Designing a minibinder for a YCII-related domain-containing protein

The target is a YCII-related domain-containing protein from Actinomycetes, and the sequence used here may be one domain of it. Its site combines β-strands with neighbouring helices and loops.

Target sequence: MEAMFAHMNALNNDLTSAGEWVEGRGLGGPSLVKTVRAASDGQRQVTDGPAQAGRILAGYWVVDVDSEERALEIAARASACPGPGGKPGTDPVEVHRIPEEPKQA

The starting design is an 89-residue minibinder: SRRRLFLVGLSMSEEEKAEYDYVVNLKRKDGRNILSVTDKKGNTTYRELPKGFDINKLSYDSVMSLKEVDFEEDEDTEPVPWAYIKRPN

The predicted pose of the binder on its target:
């Protein structure tokens, strides 16, 4: 049994039930990551892997919440997700404020 | 009250990610549960979960035993949870 999926499913269900879920996806692994830089001649420079060695973005959510504290709670729960094979999770989760949305039309 | 949007990004070490074989994303459309399965080369196949399947018990073997189906995501496709899976030794 994949404990990671059960954890993610429970998290997703809770976010959806609270009206807090906007988007979320699992991303590809290291073999699919590329880093791109603009060159001054208008060409692009492409290298394999993340921009900085060490950690790679594995997946993300966009959440719609009433406070930063709630976003931190969600992030802590995501960080606690067991890894493949059911090992306890402590992977870091970054929380980024997305600036104000345009007014609803 | 004022709504606030946050991006919540989970990171893994390159070693942890290198040990997975697939990333799976569950999709819902018209009462169907469709599992997208993407390998290390970026090739994606889709598989339909049968009705009553316990998605909390997904495993490498259960995912790989499902038959591939044709599927195209559209605006009515509901986004759902994701996970990584690894072939057992």
């Amino acid at each position: 049994m994949e404990a990671m999926f059960a954890h993610m499913n429970a998290l997703n269900n809770d976010l959806t039930s609270a009206g807090e879920w906007v988007e979320g996806r699992g991303l590809g692994g290291p073999s699919l990551v590329k880093t791109v830089r603009a060159a001054s001649d208008g060409q692009r420079q492409v290298t394999d892997g993340p921009a900085q060695a060490g950690r790679i973005l594995a997946g993300y959510w966009v959440v719609d919440v009433d406070s930063e504290e709630r976003a931190l709670e969600i992030a802590a729960r995501a960080s606690a997700c067991p890894g493949p094979g059911g090992k306890p999770g402590t992977d870091p989760v970054e929380v980024h404020r997305i600036p104000e949305e345009p007014k609803q039309a | 009250s004022r709504r606030r949007l946050f991006l919540v990004g989970l990171s893994m070490s390159e070693e942890e990610k290198a040990e997975y074989d697939y990333v799976v994303n569950l999709k819902r459309k018209d009462g169907r549960n469709i599992l997208s399965v993407t390998d290390k080369k970026g090739n994606t196949t889709y598989r339909e979960l049968p009705k009553g399947f316990d998605i909390n018990k997904l495993s490498y073997d259960s995912v790989m035993s499902l038959k591939e189906v044709d599927f195209e995501e559209d605006e009515d496709t509901e986004p759902v949870p994701w996970a990584y899976i690894k072939r057992p030794n």

Every structure and binding effect described here comes from computation, not from measurement. Each step makes one or more substitutions in the best design so far, called the current lead. Residues belong to the binder unless they are identified as the target's.

1. What does L10→F + V80→R, in the binder's first and fifth strands, do to the starting design? The pair is predicted to stabilize the complex and becomes the current lead. F10 keeps leucine's backbone hydrogen bonds and its contacts with target D91 and V93, while also reaching target M4, M8, W61 and A78. R80 only grazes target N12. Fuller packing by the ring is the likely explanation, although neither substitution is tested alone.

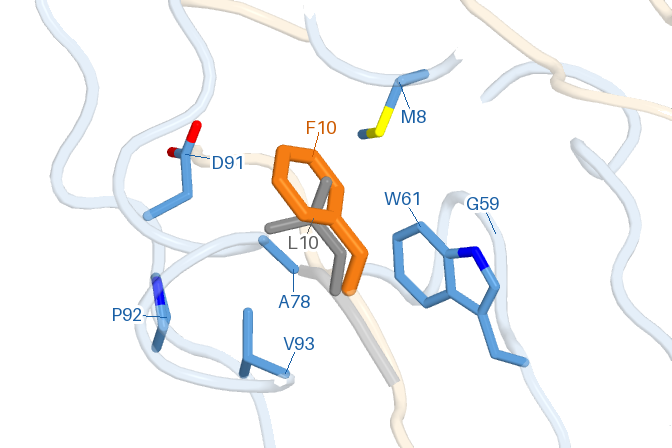
L10→F is shown among target M8, W61, A78, D91 and V93, with the old side chain gray, the new one orange and target residues blue. In every panel, a dashed line is a polar contact in that particular model; the text goes by what most predictions agree on, which may be fewer bonds.

2. Does R2→I, in the loop that begins the binder, make a difference? The design scores about level with the current lead, so R2 stays. Arginine has no lasting partner on the target, and isoleucine merely brushes target V65 and D66, which suggests there is little here for a hydrophobic side chain to cover.

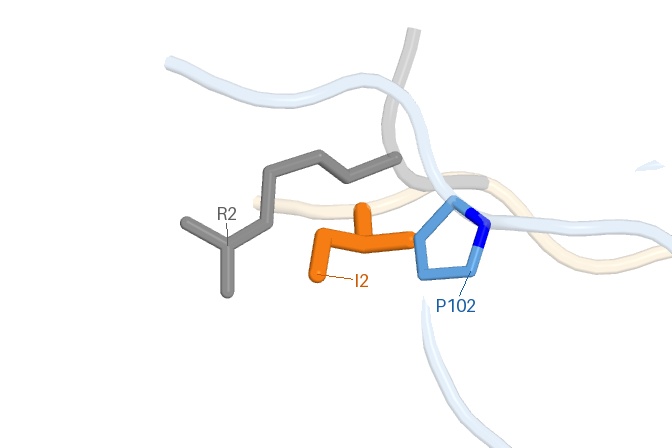
R2→I is shown near target P102.

3. How does the design fare with F6→Q + P81→F, in the first and fifth strands? Predicted binding is essentially unchanged, and the pair is set aside. Q6 keeps the backbone pairing with target V63 and adds a hydrogen bond to the backbone of target R97, but gives up the ring's contacts with target V65, S67, E68 and H96. F81 lies against the same target helix residues as proline.

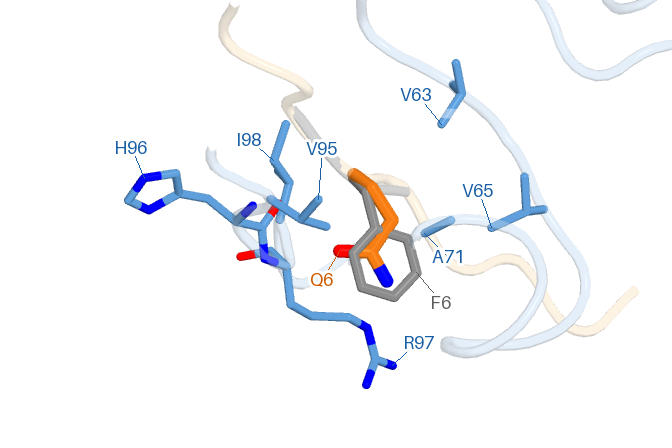
F6→Q is shown with target V63, V65, A71, V95, H96 and R97.

4. What follows from the loop substitution K57→R? It is expected to give neither a stronger nor a weaker binder, and K57 remains. Lysine skims target M1, while arginine skims target E2. Although arginine can pair with glutamate, no steady salt bridge appears.

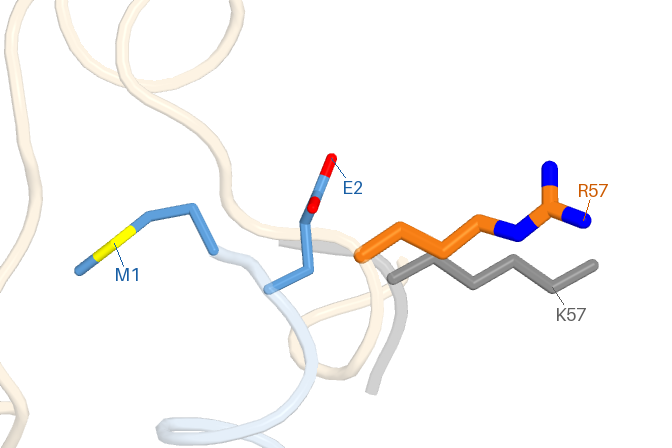
K57→R is shown beside target M1 and E2.

5. What happens when P81→F is made alone? It is predicted to improve binding and is carried forward. Both side chains touch target F5, M8, N9 and N12, but the neighbouring binder R80 now hydrogen-bonds to target N12, and binder V63 meets target F5, while binder F10 loses target M8. Removing proline's backbone constraint may let the strand settle against the helix. In hindsight, F6→Q probably cancels this benefit in step 3.

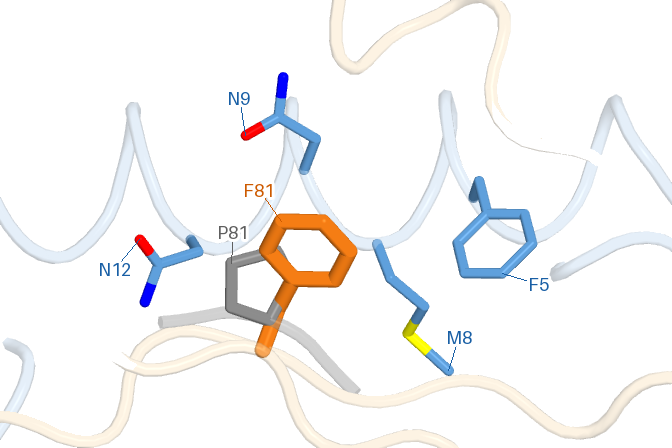
P81→F is shown against target F5, M8, N9 and N12.

6. How does the first strand take V8→L? The variant scores above the current lead and replaces it. Leucine preserves valine's backbone pairing with target W61 and its contacts with target W61 and A75, then extends to target V63, I74 and V95. The extra carbon appears to fill hydrophobic space that valine cannot reach.

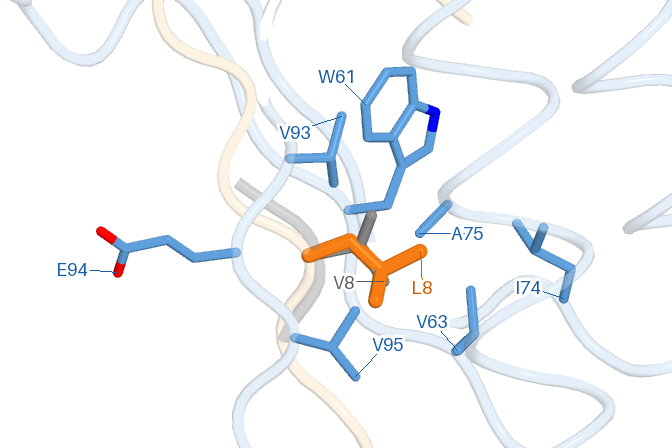
V8→L is shown among target W61, V63, I74, A75 and V95.

7. What is the effect of N25→Y in the second strand? It is predicted to destabilize the complex, so N25 is retained. Asparagine hydrogen-bonds to the backbone of target G26 and rests against it, whereas tyrosine finds no stable contact. Nearby, binder V23 also loses target G26 and L27. A small amide seems to suit this stretch of backbone better than a bulky ring.

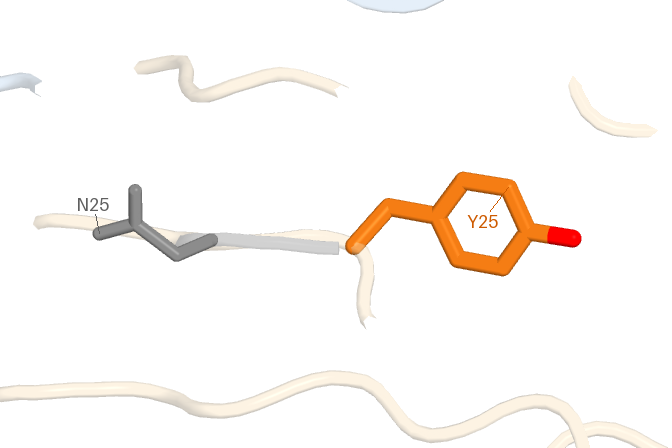
N25→Y is shown with the old binder laid onto the new pose, and no target residue is close enough to be drawn.

8. Does K17→I, in the first helix, alter the prediction? Hardly: the two designs score about the same, and K17 stays. In this comparison lysine touches target P30, while isoleucine touches both target P30 and I56. The added hydrophobic contact brings no clear advantage.

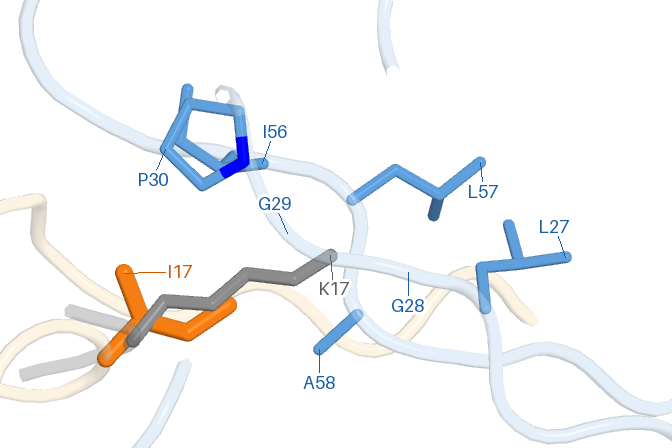
K17→I is shown with target G29, P30, I56 and A58.

9. What comes of F10→Q + Y84→Q, which exchanges aromatic rings for amides in the first and fifth strands? The result is expected to be a stronger binder and becomes the current lead. Q10 loses the ring's packing against target W61 and A78, but hydrogen-bonds to the backbones of target A78 and D91. Q84 gives up tyrosine's bonds to the backbones of target L27 and A58 and keeps only faint contacts. The new polar bonds at position 10 plausibly outweigh these losses, though the paired change leaves the credit uncertain.

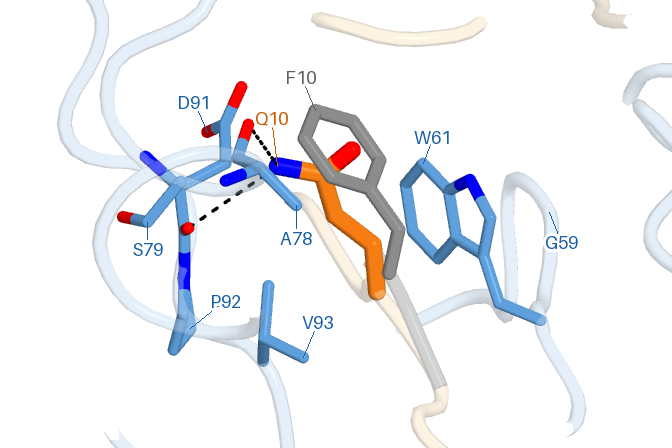
F10→Q is shown among target W61, A78, S79, D91 and V93.

10. Where does N25→L + R80→K, in the second and fifth strands, leave the design? It scores far below the current lead and is dropped. Leucine's side chain cannot make asparagine's hydrogen bond to target G26, and binder V23 again loses target G26 and L27. K80 still bonds to target N12 and N13 and adds target N9. The resemblance to step 7 points toward position 25, without ruling out a cost from lysine.

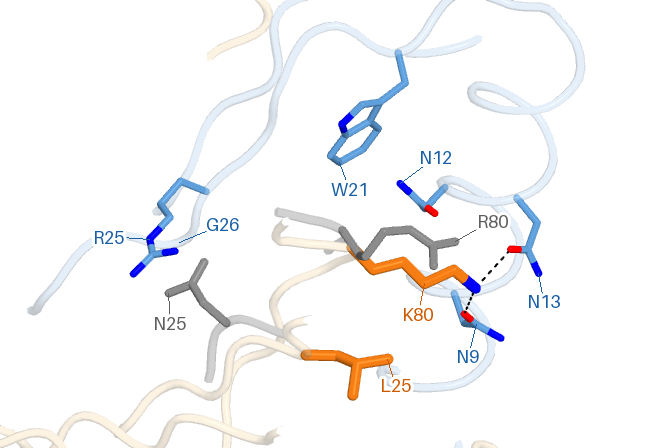
N25→L + R80→K is shown with target N9, N12, N13, R25 and G26.

11. What do the loop substitutions K57→R + E73→D bring? They leave predicted stability about where it is, and neither is kept. Position 57 goes from a fleeting contact with target E2 to no steady contact. The shorter aspartate loses E73's salt bridge to target R25, so that bridge seems to contribute little.

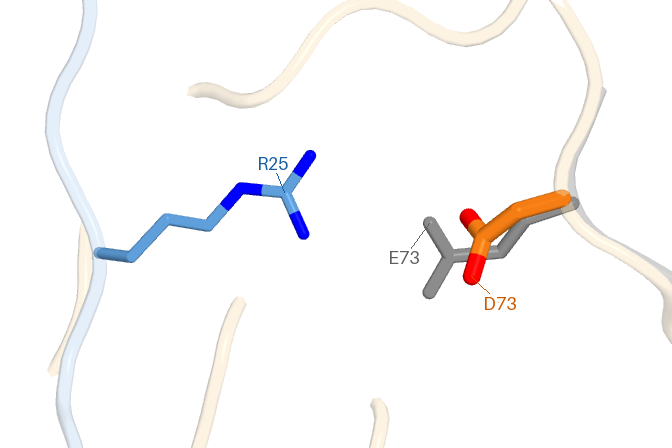
E73→D is shown beside target R25.

12. How does K17→R + Y20→M, in the first helix and the loop after it, compare? It scores on a par with the current lead, which stands. Arginine retains lysine's hydrogen bond to the backbone of target L27 and adds bonds to the backbones of target G28 and L57. Methionine rests on target P84, as tyrosine does. The contacts do not make clear why the extra bonds yield no gain.

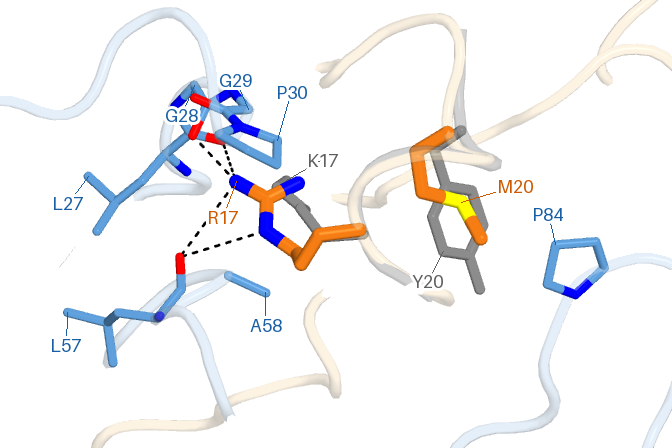
K17→R + Y20→M is shown with target L27, G28, P30, L57 and P84.

13. Does M12→F, in the first strand, change anything? No appreciable effect on binding is predicted, and M12 remains. Phenylalanine reproduces methionine's backbone pairing with target I56 and its contacts with target A58 and D91. The ring apparently fits but finds no new partner.

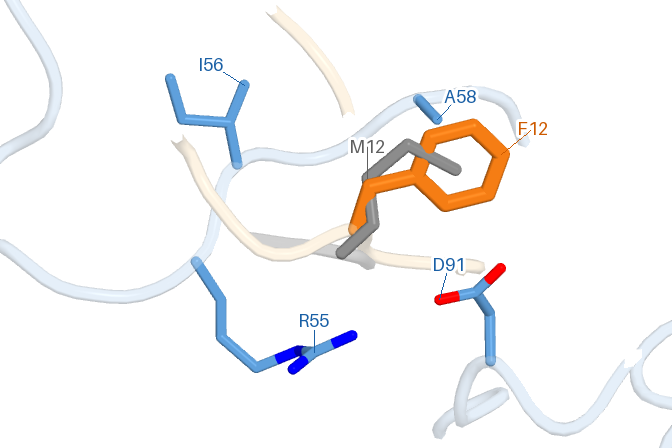
M12→F is shown with target R55, I56, A58 and D91.

14. What about M12→P at the same position? This substitution is predicted to impair binding severely and is discarded. Proline still touches target D91, but loses target A58 and the backbone hydrogen bond to target I56. Near the strand's other end, binder R3 loses contacts with target D64 and D66. Since phenylalanine is tolerated, the likely problem is proline's constrained backbone, which lacks the amide hydrogen used in strand pairing.

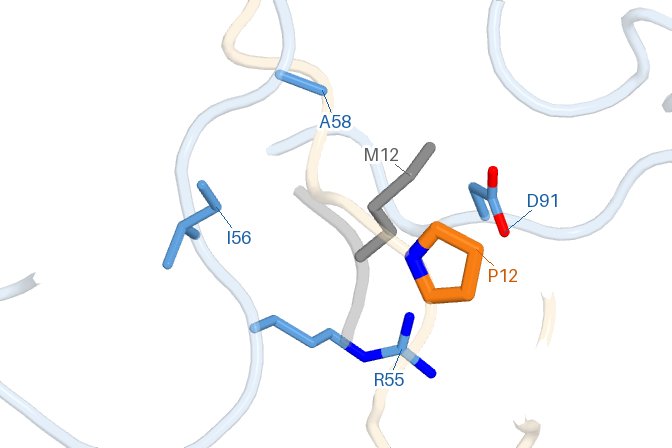
M12→P is shown with target R55, I56, A58 and D91.

15. How does the complex respond to E14→D + K27→A, in the first helix and second strand? Its computed stability holds roughly steady, so the current lead is unchanged. D14 keeps the backbone pairing with target G54 and touches target P30 instead of P50. A27 removes a positive charge near target R25, which could ease repulsion, yet the pair shows no net benefit.

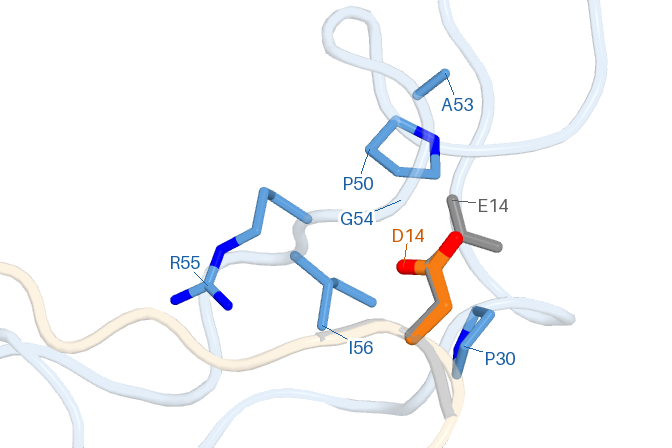
E14→D is shown among target P30, P50, G54 and I56.

16. What results from F81→D + W82→F, side by side in the fifth strand? The variant is expected to be a much weaker binder and is not adopted. D81 trades phenylalanine's packing against target M8 and N9 for contact and hydrogen bonding with target N12. F82 occupies much the same site as tryptophan, losing target A58 while gaining target G24 and Y60. Reduced hydrophobic bulk and a charge near target M8 may both be costly, but their effects cannot be separated.

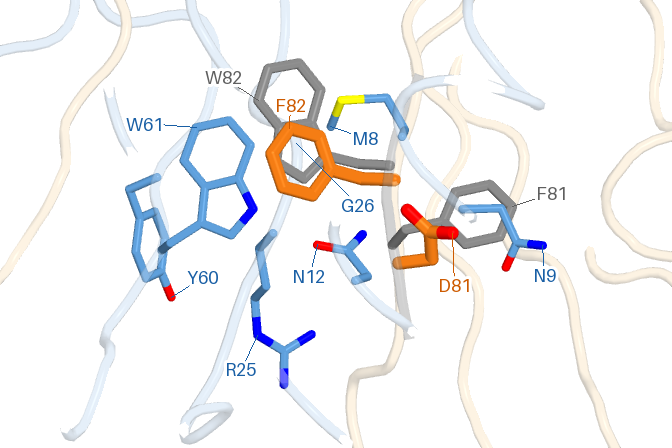
F81→D + W82→F is shown with target M8, N9, N12, R25, G26 and W61.

The best design overall is the one from step 9, which scores far above the start and has a confidently predicted interface. It carries V8→L + L10→Q + V80→R + P81→F + Y84→Q.

Final sequence: SRRRLFLLGQSMSEEEKAEYDYVVNLKRKDGRNILSVTDKKGNTTYRELPKGFDINKLSYDSVMSLKEVDFEEDEDTEPRFWAQIKRPN

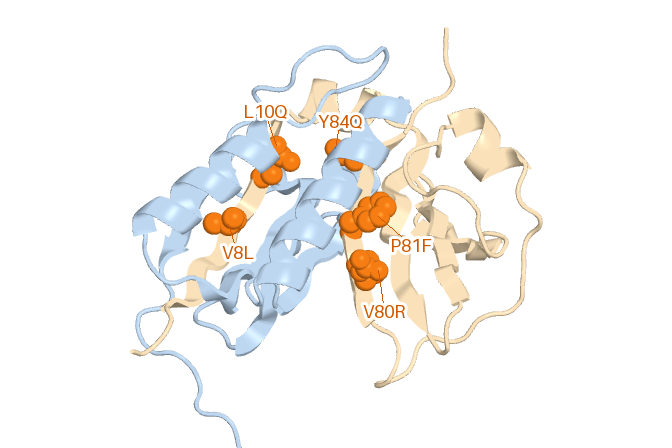
The whole final complex is shown with the target pale blue, the binder pale orange and the side chains that differ from the start as orange spheres.

The predictions favor a binder whose first strand, from R4 to M12, pairs through its backbone with target strands on both sides. Position 8 does better with leucine than valine, apparently by reaching further into the hydrophobic patch around target I74 and V95, and position 6 seems to prefer phenylalanine to glutamine. At position 10, the best design uses glutamine to bond with the backbones of target A78 and D91. Position 12 accepts methionine or phenylalanine, but proline should be avoided there.

In the fifth strand, the predictions favor phenylalanine at 81 against the target's first helix, flanked in the best design by R80, which bonds to target N12 and N13, and W82, which lies against target M8 and W61. Combining an acid at 81 with a smaller ring at 82 is strongly disfavored. In the second strand, they favor asparagine at 25, bonded to the backbone of target G26, over aromatic or aliphatic replacements. The substitutions tried at binder positions 2, 14, 17, 20, 27, 57 and 73 make little predicted difference, so strand pairing, well-filled hydrophobic space and well-placed amides come first.